Ranking minibinder variants against a Listeria DNA repair methyltransferase

The starting design is a helical minibinder of 85 residues, and the modelling cannot place it on its target with any confidence. The target is methylated-DNA--[protein]-cysteine S-methyltransferase from Listeria. All structures and effects described here are computed, and none has been measured by experiment.

Target sequence: MEISSLESPLGKLDLVVQNSYVTRISYGAKGLHETGSQEEKRVMNQLKEELTAYFSGELQQFQIDFQISGTPFEQSVYQTLLTIPYGEFWSYKEVARAIQNESSVRAVGQANRKNPLPILVPCHRVVQENGKLGGYNGADFQTKVALLELEMNHKNDFWT

Starting binder sequence: MSRRLRDAAEYIREGLLANMMPDFQRVLYLQLRLMGLTEEEAKEVFREAVEGSPEAKPIVEFLRGFPDDVLRKVFDEETIRYIKQ

Each trial makes one or more swaps in the working design, meaning the best binder so far, and is compared with it.

Trial 1 is V27→Y in the binder's second helix, where the valine has no contacts we can assign. The variant scores below the start. It has no settled position either, so the structure cannot tell us what counts against the larger ring.

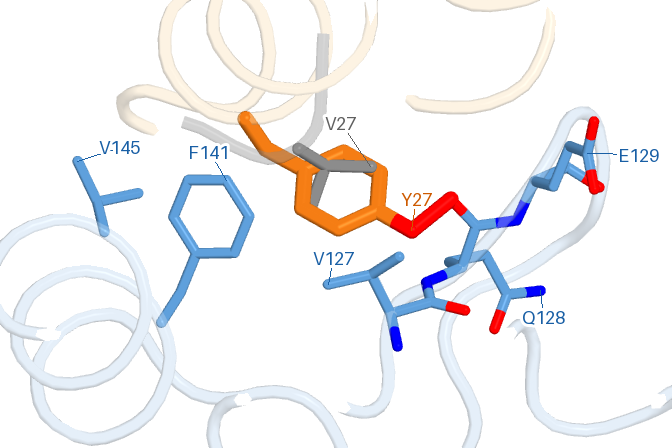
V27→Y near target V127, F141 and V145, with the old binder laid onto the new pose, the old side chain gray, the new one orange and target residues blue. These views use one predicted model apiece and draw its polar contacts as dashes; some don't hold up in repeat predictions, and the text doesn't count them.

Trial 2 makes F24→Y on the same helix, adding a hydroxyl to a ring whose partners are unknown. This is predicted to impair binding. The placement remains uncertain, and there are no contacts to explain the drop.

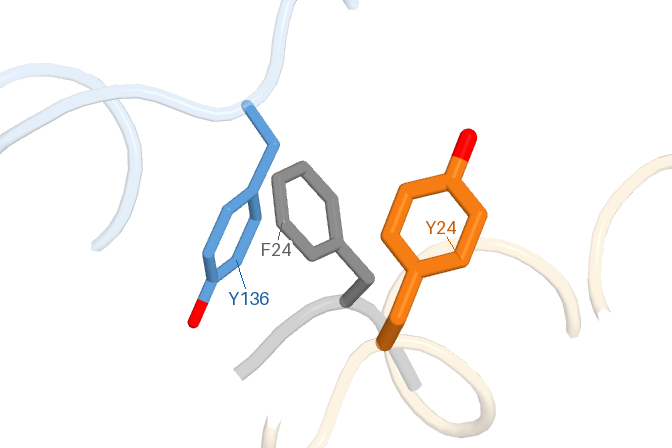
F24→Y with target Y136, the old binder superposed on the new pose.

Trial 3 moves to the first helix with Y11→I, exchanging a tyrosine with no assignable contacts for a branched aliphatic residue. Predicted affinity is lower. Again no reliable interface emerges, and the start remains the working design.

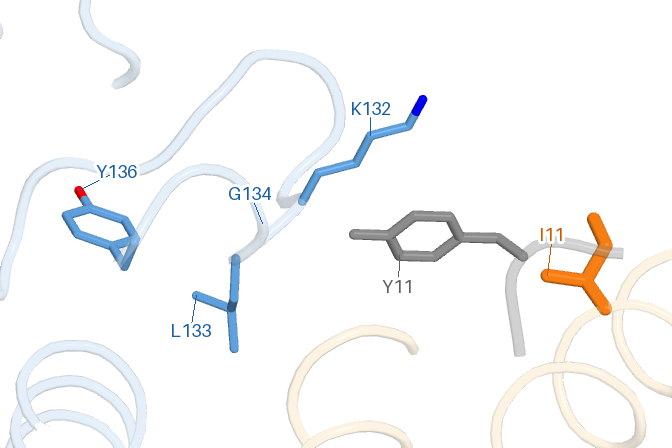
Y11→I with target K132, L133, G134 and Y136.

Trial 4 is Y29→R in the second helix, putting a flexible, positive side chain in place of another tyrosine without known partners. It scores far above the start and becomes the working design. The binder now has a defined seat, with R29 lying against target F158 and W159. Arginine can lay both its aliphatic stem and its charged end against aromatic rings, which may help fix the pose, though removing the tyrosine could matter too.

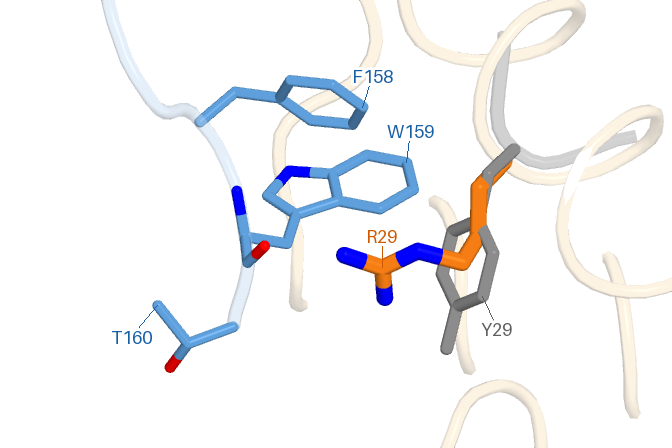
Y29→R with target F158, W159 and T160.

Trial 5 makes R33→V, one turn along. The arginine hydrogen-bonds to target N153 and the backbone of M152, and rests against M152 and F158. Predicted affinity is essentially unchanged, and the working design keeps R33. Valine retains that packing and adds target W159, while binder L30, L32 and L37 pick up contacts with target F158 or W159. These gains plausibly offset the arginine's lost hydrogen bonds.

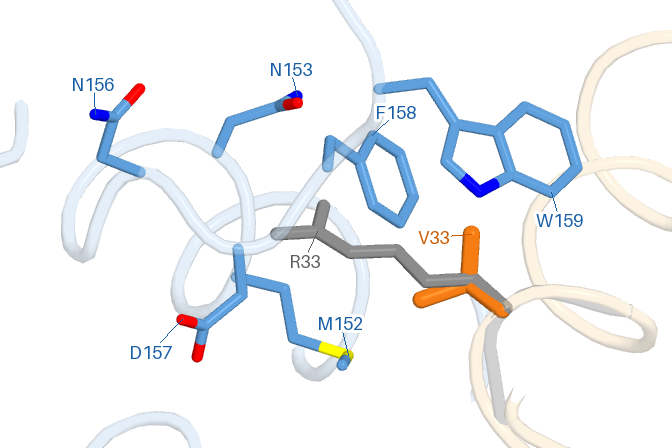
R33→V with target M152, N153, F158 and W159.

Trial 6 is L34→Y, at a second-helix leucine that nestles among target F89, G131, L133 and M152. The variant scores far below the working design. It can no longer be placed reliably, which suggests that this largely nonpolar pocket cannot take a bigger, rigid ring tipped with a hydroxyl.

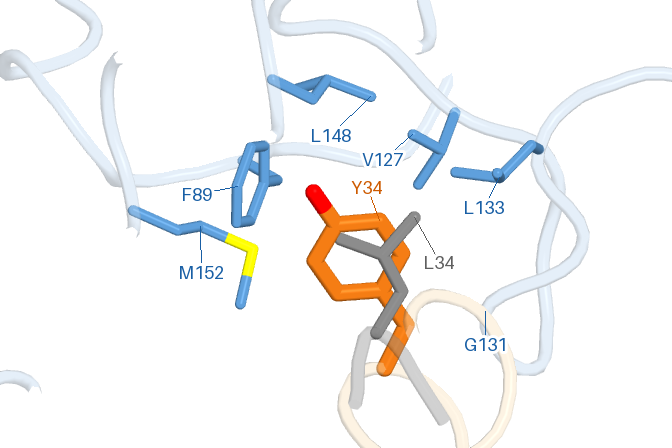
L34→Y with target F89, G131, L133 and M152.

Trial 7, L32→A, shortens a second-helix leucine that makes no consistent contact with the target. The swap is predicted to improve binding and is carried forward. A32 touches target W159, and binder L30 gains a contact with target L133. The smaller side chain may let the helix settle more snugly, and alanine is well suited to a helix.

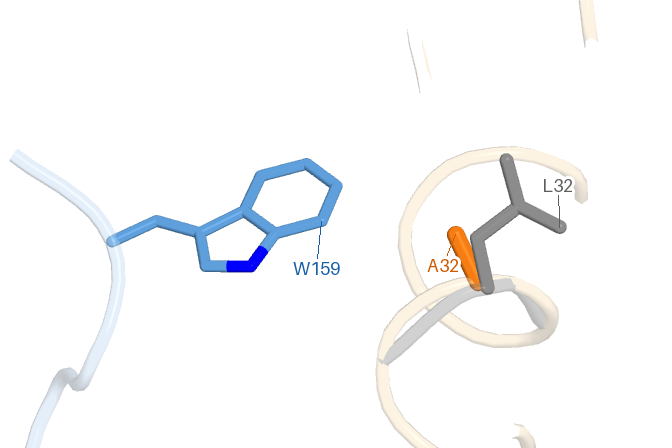
L32→A with target W159.

Trial 8 makes L34→R, with the leucine still held among target F89, G131, L133 and M152. Predicted affinity is far lower, and the binder loses its defined position. Burying a charge there is probably costly. Together with the tyrosine result, this points to a pocket that prefers a nonpolar side chain of about leucine's size.

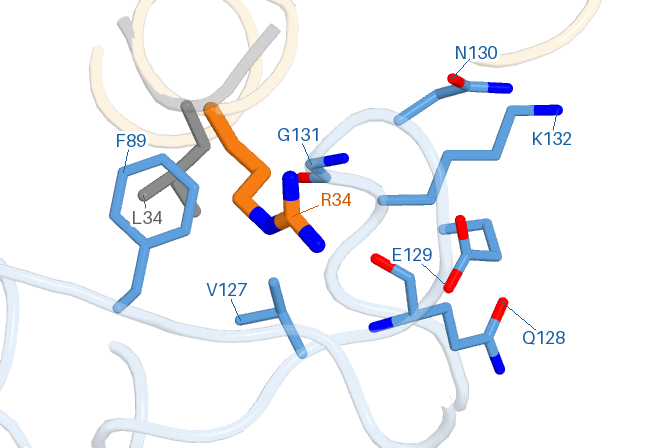
L34→R with target F89, V127, G131 and K132, the variant laid onto the earlier design's pose.

Trial 9 combines G15→N, L30→V and L34→P. In the first helix, G15 just grazes target Y136. In the second, L30 lies against target L133, V145 and L148, and L34 fills its pocket. The combination is predicted to diminish binding greatly, and it leaves no dependable pose. Proline is the natural suspect, since it removes the leucine and tends to break a helix, but the three effects cannot be separated.

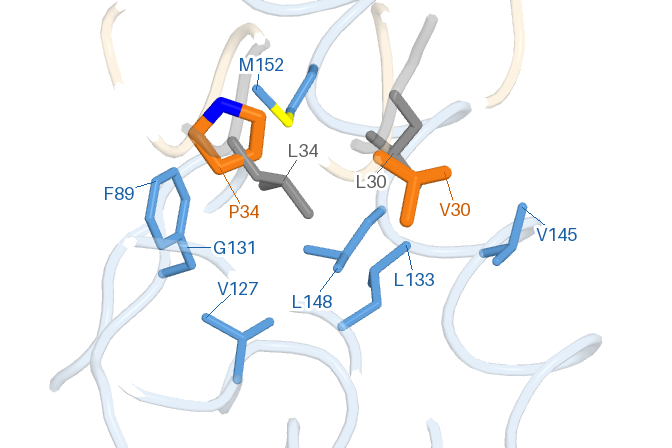
L34→P and L30→V with target F89, L133, V145, L148 and M152, the variant superposed on the earlier design's pose.

Trial 10 combines M20→P, R26→K and L37→F. The loop residue M20 has no regular target partner, R26 in the second helix forms a salt bridge with target E149, and L37, in the following loop, brushes target F158 and W159. The variant scores above the working design, and all three swaps are kept.

P20 still makes no consistent contact, K26 rests against target E149 without the salt bridge, and F37 only skims target W159. Elsewhere, binder Y11 gains a hydrogen bond to the backbone of target L133, binder M35 meets target G131, and A32 leaves target W159. A small resettling of the binder, perhaps helped by a stiffer loop, could explain the gain, but no single swap can take the credit.

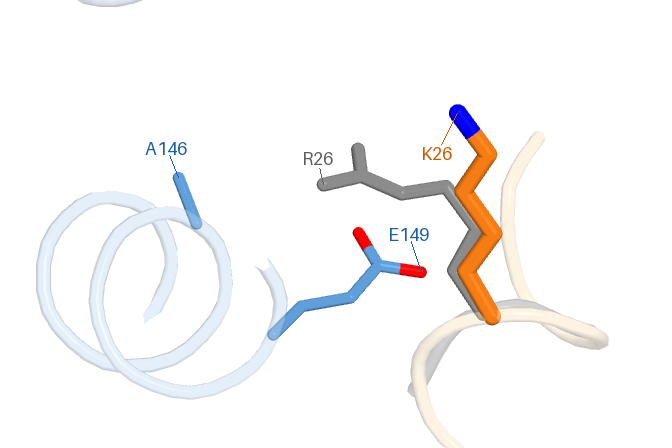
R26→K with target A146 and E149.

Trial 11 is G15→A, adding a methyl group where the glycine lightly touches target Y136. It is predicted to impair binding. Alanine does pack against that ring, but binder N19 shifts its hydrogen bond from the backbone of target Y136 to that of G135. Binder M21 also loses target F141, and binder M35 loses target G131. Even a methyl seems enough to nudge its neighbours out of place, so a new contact can cost more than it brings.

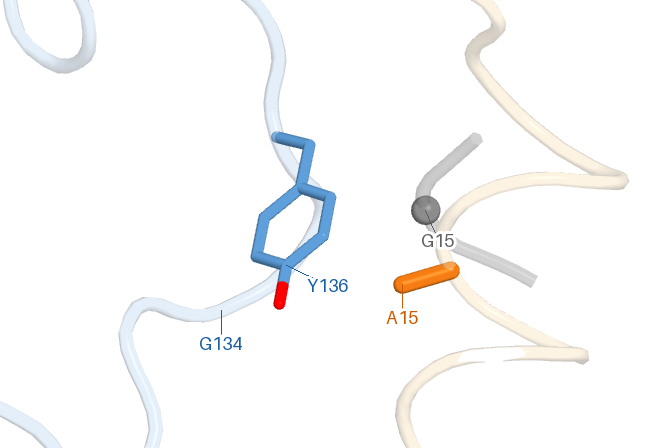
G15→A with target G134 and Y136.

Trial 12 makes Q31→R in the second helix. The glutamine lies against target L133 and hydrogen-bonds to the backbones of G131 and L133, as well as to Y136. Predicted affinity is much lower, and the binder's placement becomes uncertain. Glutamine's amide both donates and accepts hydrogen bonds, whereas the longer arginine side chain only donates, so it probably cannot satisfy the same partners.

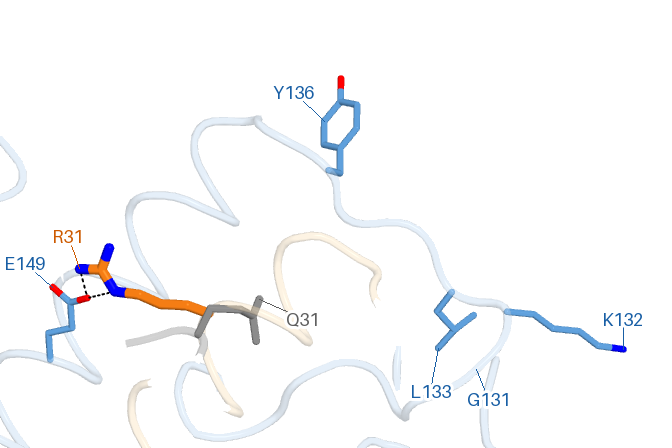
Q31→R with target G131, L133 and Y136.

Trial 13 is A18→H, at a first-helix alanine that sits against target N137. This variant scores below the working design. Histidine finds no lasting contact, binder Y11 and N19 lose their hydrogen bonds to the backbones of target L133 and Y136 respectively, and binder M21 comes off target F141. As at position 15, the likely trouble is extra bulk where the first helix approaches the target's loop.

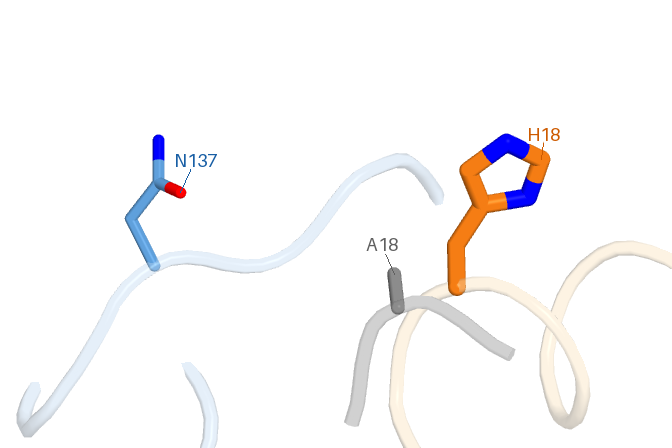
A18→H with target N137.

Trial 14 makes V27→R. In the working design, this valine sits against target Y136, F141 and V145. The swap is predicted to diminish binding sharply. Arginine keeps target Y136 and V145 and forms a salt bridge with E149, but it gives up F141. Binder L30 gains target E149 and M152, while binder N19 and M21 lose their hold on target Y136. The salt bridge apparently cannot repay the disturbance to this hydrophobic patch. A preference for a compact residue would also fit the tyrosine result in trial 1.

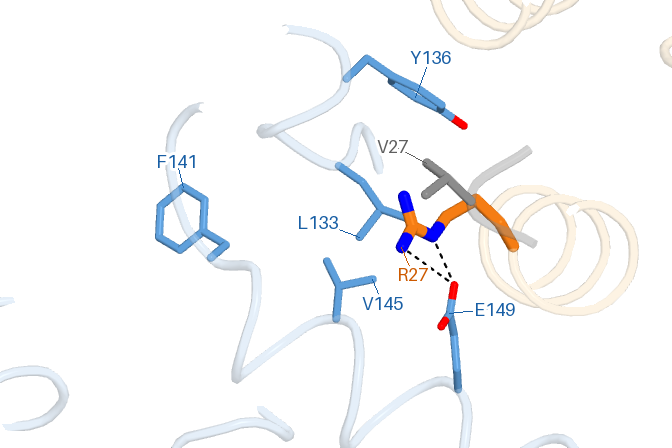
V27→R with target Y136, F141, V145 and E149.

Trial 15 is Y11→M. The tyrosine now lies against target K132 and Y136 and hydrogen-bonds to the backbones of L133 and G134. The variant scores far below the working design. Methionine retains only the contact with target K132. Like the isoleucine in trial 3, it has neither a ring nor a hydroxyl, so hydrophobic bulk alone appears insufficient here.

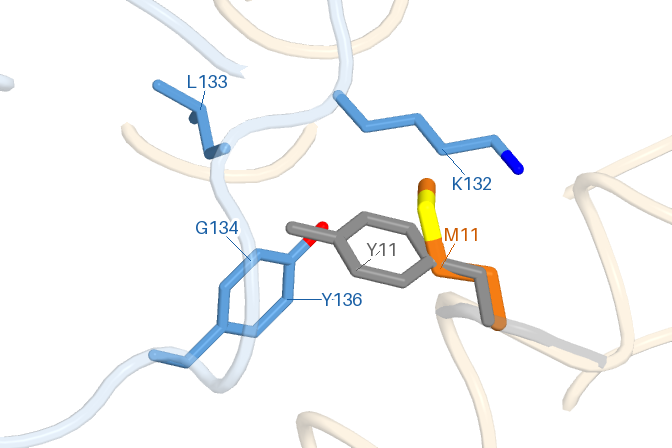
Y11→M with target K132, L133, G134 and Y136.

Trial 16, K26→E, reverses the charge of the lysine resting against target E149. Predicted affinity is far lower. The glutamate still touches E149, bringing like charges together, while binder Y11 loses its bond to the backbone of target L133 and binder M35 parts from target G131. Repulsion is the likely cause, since both arginine and lysine are accommodated at this position.

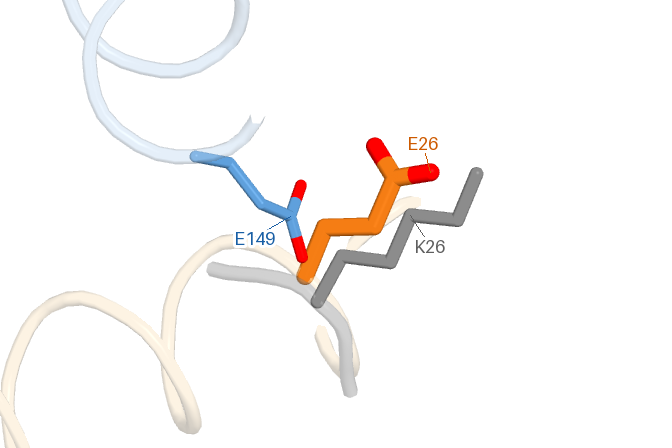
K26→E with target E149.

The best design overall is the one from trial 10, which carries M20→P, R26→K, Y29→R, L32→A and L37→F. It scores far above the start, and its interface is modelled with confidence.

Final binder sequence: MSRRLRDAAEYIREGLLANPMPDFQKVLRLQARLMGFTEEEAKEVFREAVEGSPEAKPIVEFLRGFPDDVLRKVFDEETIRYIKQ

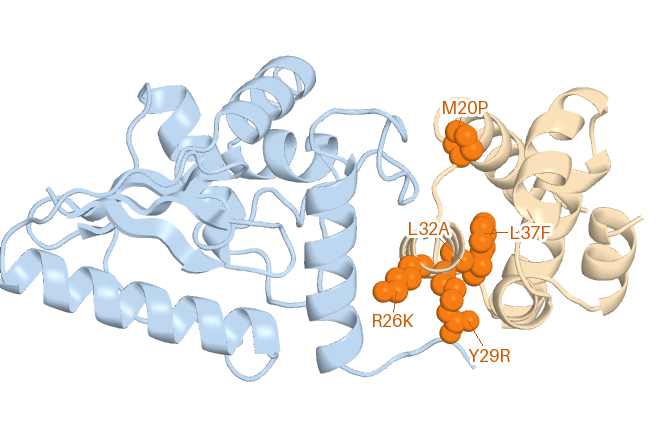
The whole final complex, with the target pale blue, the binder pale orange and the side chains that differ from the start shown as orange spheres.

Against this target, the predictions favor a helix that presents closely fitted nonpolar side chains. A compact V27 meets target Y136, F141 and V145, and L34 occupies the pocket formed by target F89, G131, L133, L148 and M152. Binder L30 lies between them, although it is never swapped alone. They also favor hydrogen bonds to the target loop from G131 to Y136, supplied by a glutamine at binder position 31 and a tyrosine at 11, with binder N19 alongside.

Around that core, the predictions favor arginine over tyrosine at binder position 29 beside target W159, a positive residue at 26 facing target E149, and small residues at binder positions 15, 18 and 32. Position 33 accepts arginine or valine about equally. What they disfavor is large or charged replacements at 27 and 34, arginine at 31, aliphatic substitutes at 11, added bulk at 15 and 18, and a negative charge next to target E149.